Side-chain changes in a minibinder designed against a RimI-like enzyme

The target is a ribosomal protein S18 acetylase RimI-like enzyme from Herbiconiux, and the sequence used here may be one domain of the full protein. The site is formed mainly by helices, together with a short loop and part of a strand, and it mixes nonpolar and charged side chains. The binder is a 64-residue miniprotein. All structures here are computed, and every effect on binding is a prediction drawn from them rather than a measurement.

Target sequence: MPEIALRPFDPARAGDRAAVLEICVRTGDAGRDASGLHPDLRVLTDRWATPYLDLEPALAVLATVGDEVVGYVLGTADTVRFAERFAAHPSSLTPLERRKHAGRLLIVEAADLPAHLHIDLLPAAQGRGAGRALIEAFVAALPAGTAGVHLGVDAANTGAQAFYPRVGFRELRRDADGVLFGRMLG

Starting binder sequence: MRRFYLDYKGKRFLLTANDKSVKLQDYDNPEKPYLKFYTPEKLLGLWLKQMFGDDPEYSLEEIK

This is the structural model for those sequences.
Amino acid sequence: MPEIALRPFDPARAGDRAAVLEICVRTGDAGRDASGLHPDLRVLTDRWATPYLDLEPALAVLATVGDEVVGYVLGTADTVRFAERFAAHPSSLTPLERRKHAGRLLIVEAADLPAHLHIDLLPAAQGRGAGRALIEAFVAALPAGTAGVHLGVDAANTGAQAFYPRVGFRELRRDADGVLFGRMLG
Amino acid sequence: MRRFYLDYKGKRFLLTANDKSVKLQDYDNPEKPYLKFYTPEKLLGLWLKQMFGDDPEYSLEEIK
């Protein structure tokens, strides 16, 4: 079976964007396929994928098998500043929807852990080291001196919850909806 | 801990903020569950702008 390889997201390649958005949908229900959950799937991708690809393309990294994109990492180095840019970034979301999402990004942990990331892998690519490799590529792409990174995991996604401690994250907070993980850098 | 009356579009809320969170409760229906955001007080101004818009879209009066 061909090895999983990493390469940068190329904002000039429509195929790269399309692949990221497709994977976002196929993993958007706590790691499972969300394609049947929304009449307009842009409500999902315009929250969790497109704004990062548009505003922070240099931090996006793809995982591939041959020519097929099988996963990605994306995020931002500065969550508070990203929230302001998100609220102003036109999408299929209404201005109110953008502002509410931006407000939810403004968490206390962003002070010590200013970066955040999202990783999604198709099921066939899981358990093969790609998740660790994507995280390290994202960290390597962050500006020097970035103090830390956080991410959220859905409460129902127990596989992802077991994964992040193994790659140097610690659990910061847990409630009925999910778990927040963080990792100090440097 | 700081507490405020927040008036927005004819409705009053009790807003409570500390160094770790903001809580928002319907003032006239206190038995309803409150909403909690993990936003610290130092980001309260930006959070209010994001959630409720610019002045004069809301008014805020500190209690005590």

In the starting model, the binder meets the target through F37 on its fourth strand, the loop that follows, and L46, W47, Q50 and M51 on its first helix. Each variant is made from the running best and compared with it, beginning with this design.

The first variant carries L46N. Binder L46 sits in the first helix and rests against target E84 and L106. The mutation is computed to be strongly unfavorable, and the starting design is retained. No reliable pose emerges for the variant, so the contacts of the asparagine are unknown. Asparagine is close to leucine in size but ends in a polar amide, which probably makes it a poor partner for the nonpolar side chain of target L106.

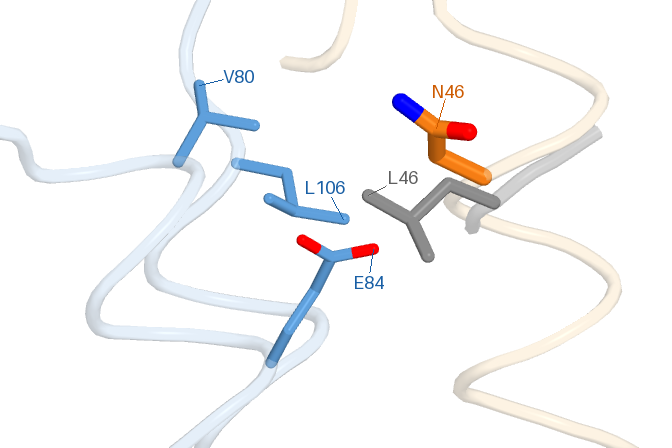
L46N laid onto the earlier design's pose, with the old side chain in gray, the new one in orange, and target V80, E84 and L106 in blue. These views use one predicted model apiece and draw its polar contacts as dashes; the text goes by what most predictions agree on, which may be fewer bonds.

The next variant combines Y38D with L46K, again replacing the leucine beside target E84 and L106. Binder Y38, in the loop, lies against target I107 and R173, forms a hydrogen bond with D175, and shares a backbone-to-backbone hydrogen bond with V108. The pair is computed to be unfavorable and is not kept. The model cannot place this binder with confidence. Both mutations put a charge where a largely nonpolar side chain met the target, so either could be responsible. The contacts do not explain why the penalty is smaller than for L46N alone.

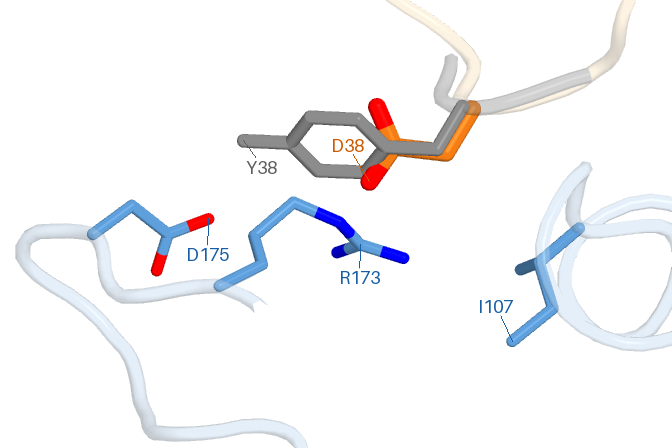
Y38D laid onto the earlier design's pose, with target I107, R173 and D175.

D19N and K42L alter two binder loop residues at the rim of the interface, where D19 only grazes target V108 and K42 just reaches target A111. Together they are computed to be strongly unfavorable, leaving the running best unchanged. The variant has no dependable pose, and such light contacts do not account for so large an effect. Each mutation removes a charge, which might disturb the binder's own loops.

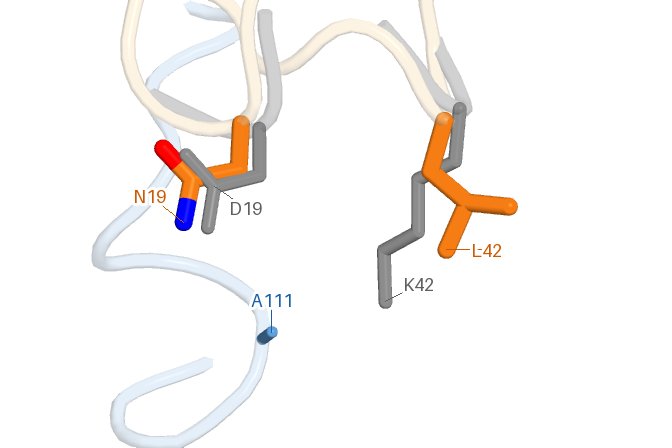
D19N and K42L laid onto the earlier design's pose, with target A111.

Q50Y changes a residue in the binder's first helix that lies against target G103 and makes a backbone hydrogen bond to R99. This mutation is computed to be favorable, and the variant becomes the running best. Y50 keeps the hydrogen bond and the contact with G103 while spreading over target R99, A102 and L106, although binder L46 loses its contact with E84. The ring probably helps by offering more nonpolar surface to this patch than the glutamine amide does.

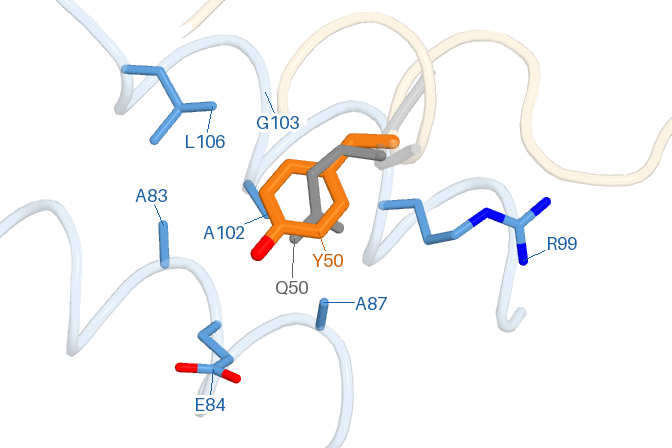
Q50Y with target residues including R99, A102, G103 and L106.

From that design, Y50M is made together with Y58F. The first replaces the tyrosine covering target R99, A102, G103 and L106, while the second lies in the binder's fifth strand, at a position with no persistent target contact. The combination is computed to be favorable, and both mutations are carried forward. M50 touches target E84, A87, R99 and G103 and preserves the backbone hydrogen bond to R99, and binder L46 regains its contact with E84. A flexible, nonpolar methionine may fit between the target helices more easily than a rigid ring. F58 still makes no steady contact, but it could act through the binder's fold, so the gain cannot be assigned to either mutation alone.

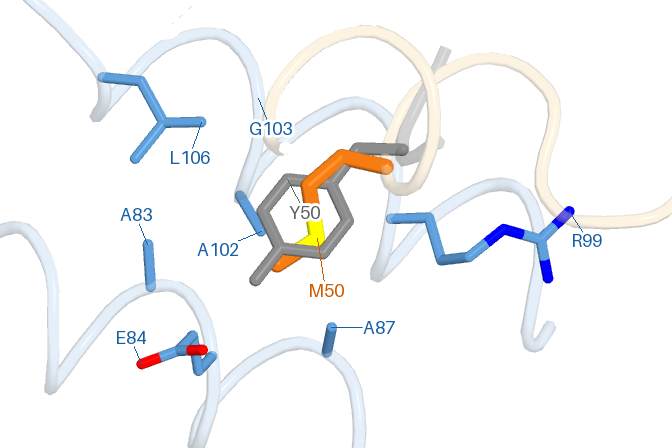
Y50M with target residues including E84, A87, R99 and G103.

Y38V replaces only the loop tyrosine that lies along target I107 and R173 and bonds to V108 and D175. The result is computed to be strongly unfavorable, so the tyrosine stays. No trustworthy arrangement of the complex is found. Valine is short and lacks a hydroxyl, and it probably can neither span I107 and R173 nor reach D175. Nonpolar character alone appears insufficient here.

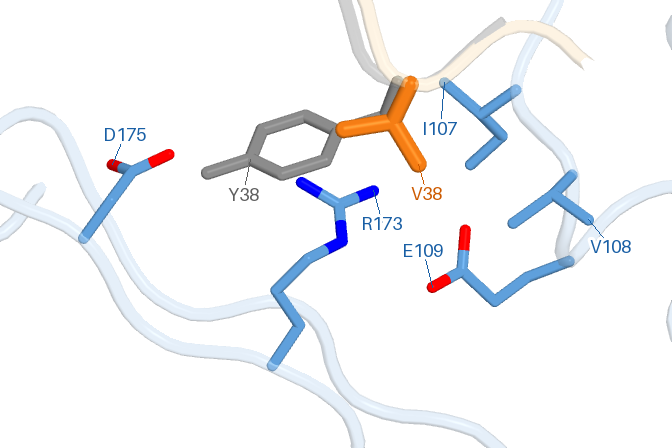
Y38V with target I107, V108, E109, R173 and D175.

K20H affects a binder loop residue in marginal contact with target V108. Its effect is computed to be roughly neutral, and it is not adopted. The histidine brushes V108 just as the lysine does, which suggests that neither side chain contributes much to the interface.

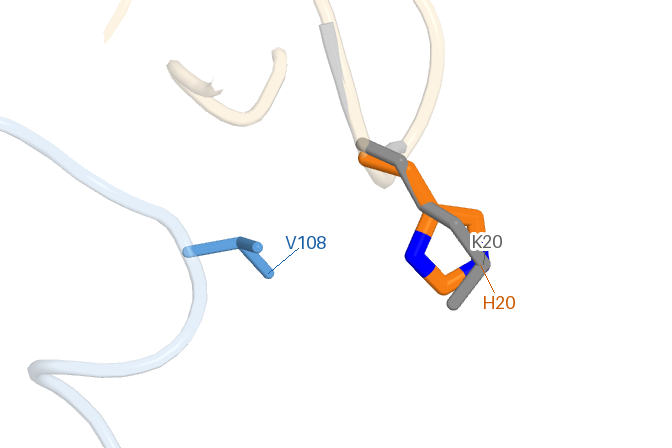
K20H with target V108.

The next variant pairs Y38F with M50Y. Binder Y38 contacts target I107, V108, R173 and D175, while M50 contacts E84, A87, R99 and G103. This pairing is computed to be strongly unfavorable and is discarded. Its pose is too uncertain for new contacts to be read. Phenylalanine keeps the ring at position 38 but has no hydroxyl to offer D175. Since tyrosine at position 50 gave a defined interface in an earlier design, the missing hydroxyl is a plausible cause, but Y38F is not tested alone and the return to Y50 may share the cost.

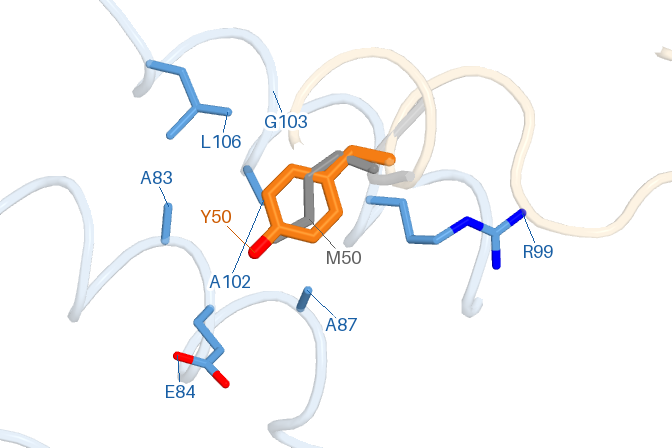
M50Y with target residues including E84, A87, R99, G103 and L106.

F37A and L43A shorten two nonpolar binder side chains. In the running best, F37 on the fourth strand leans on target R104, and L43 in the loop meets target L106. The double mutation is computed to be strongly unfavorable, and both original residues remain. The binder no longer takes up a well-defined position. Alanine probably leaves gaps at the interface or removes support from the loop around Y38, though the roles of the two positions cannot be separated.

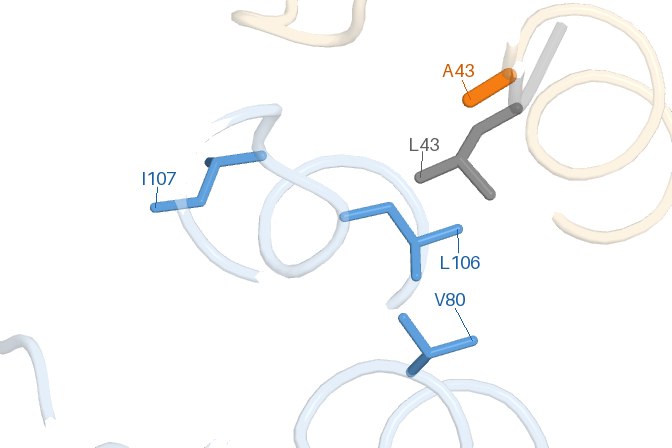
L43A with target V80, L106 and I107.

M50V exchanges the helix methionine that touches target E84, A87, R99 and G103 and makes a backbone hydrogen bond to R99. The substitution is computed to be favorable and gives a new running best. V50 sits against target E84, A102 and L106, without the bond to R99. Elsewhere, binder L35 gains a contact with target K100, K36 forms a backbone hydrogen bond to R104, and F37 reaches G103, while L43 loses its contact with L106. One reading is that a compact nonpolar side chain lets the binder's fourth strand settle closer to the target. Across glutamine, tyrosine, methionine and valine, low polarity and fit seem to matter more than size.

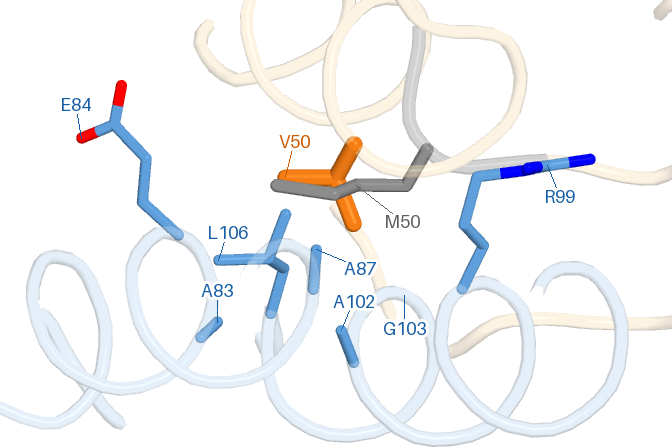
M50V with target residues including E84, R99, A102 and L106.

S21E introduces a negative charge into the binder's third strand, where the serine has no lasting contact with the target. The variant is computed to be about as favorable as the running best, which stays in place. The glutamate makes no steady contact either, the likely reason that the charge is tolerated.

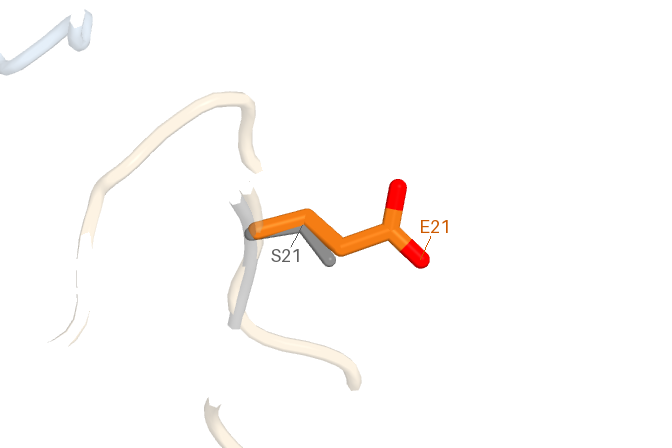
S21E, with no target residue close enough to be drawn.

T39Y changes the loop residue next to binder Y38. The threonine rests against target L106 and forms a hydrogen bond to its backbone. Replacing it is computed to be strongly unfavorable, and T39 is kept. The model gives no convincing pose for the variant. Threonine holds its hydroxyl close to the main chain, whereas tyrosine carries one at the far end of a ring, so the mutation probably breaks the hydrogen bond and crowds a closely fitted part of the interface.

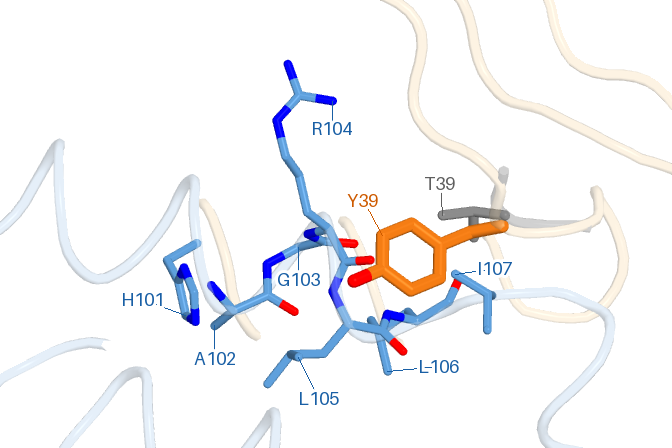
T39Y laid onto the earlier design's pose, with target residues H101 through I107.

D7N and R12K lie in the binder's first and second strands, and neither original residue consistently touches the target. Their joint effect is computed to be essentially neutral, and they are not carried forward. The new side chains also form no steady contacts. Binder L35 loses its contact with target K100, which suggests that this interaction is of little importance.

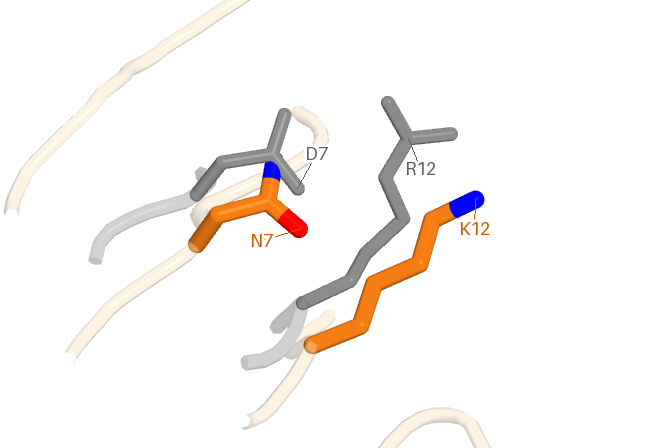
D7N and R12K, with no target residue near enough to be drawn.

Y38W and L43P both fall in the binder's interface loop. Y38 still engages target I107, V108, R173 and D175, whereas L43 now only skims target V80. The two together are computed to be strongly unfavorable and are set aside. No reliable pose is available to interpret. Tryptophan is bulkier than tyrosine and places its hydrogen-bond donor differently, while proline restricts the backbone, so either could upset the fit of the loop.

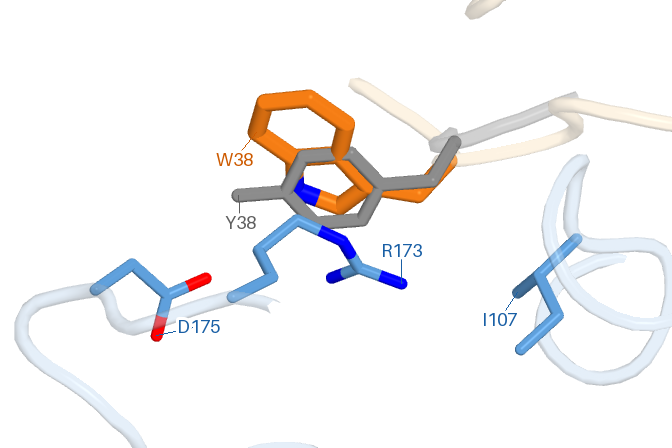
Y38W laid onto the earlier design's pose, with target I107, R173 and D175.

Y38E substitutes glutamate for the same tyrosine, which lies against target I107 and R173 and hydrogen-bonds to V108 and D175. The mutation is computed to be strongly unfavorable, and the running best stands. Here the contacts can be read: E38 still touches I107 and R173 and keeps the backbone bond with V108, but the hydrogen bond to D175 is gone, as is the contact of binder L35 with target K100. That L35 contact also disappears in a neutral variant, so the change at D175 is the likelier cause. A carboxylate cannot donate the bond that the tyrosine hydroxyl does and may repel the aspartate, and the loss of the ring may add to the penalty.

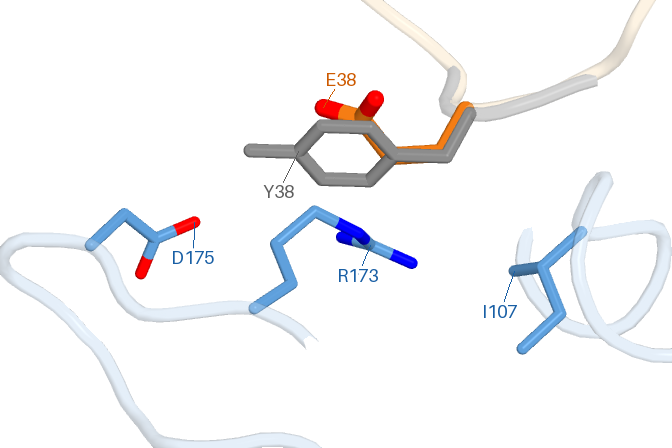
Y38E with target I107, R173 and D175.

The best design overall is the one produced by M50V. It differs from the start by Q50V and Y58F, is computed to be far more favorable, and has a confidently predicted interface. In its model, target R99 forms a hydrogen bond with binder Y8 and a backbone hydrogen bond with M51, and binder W47 lies over target G103 and L106.

Final binder sequence: MRRFYLDYKGKRFLLTANDKSVKLQDYDNPEKPYLKFYTPEKLLGLWLKVMFGDDPEFSLEEIK

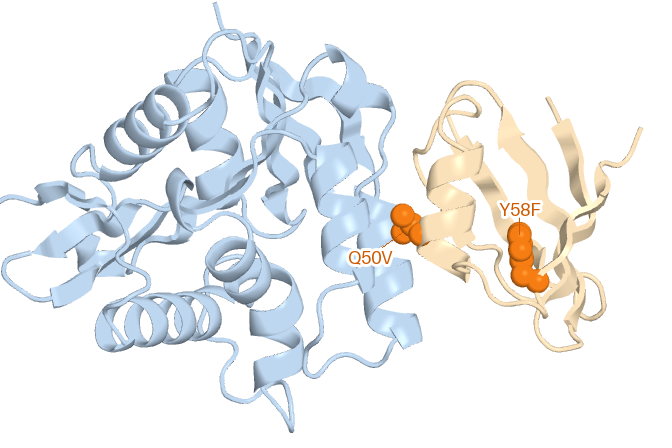
The whole final complex, with the target in pale blue, the binder in pale orange, and the side chains changed by Q50V and Y58F as orange spheres.

The predictions favor a binder whose loop fits closely along target L106, I107 and V108. At binder position 38 they favor tyrosine, whose ring can lie against target I107 and R173 while its hydroxyl reaches D175. Every variant that replaces it is computed to be unfavorable, although only valine and glutamate are tested alone. At position 39 they favor threonine, a small side chain able to bond to the backbone of target L106. In the helix they favor nonpolar side chains facing target E84 and L106, with leucine at position 46 and the compact valine at position 50.

The same predictions argue against polar or charged residues at binder position 46, a bulky ring at 39, and shortening F37 and L43 together. The binder's rim also calls for care, since D19N with K42L is costly despite only light contact with the target. The mutations tried at binder positions 7, 12, 20 and 21 make little difference to predicted binding, and the clearest gains come from adjusting the nonpolar fit at position 50 while leaving the loop intact.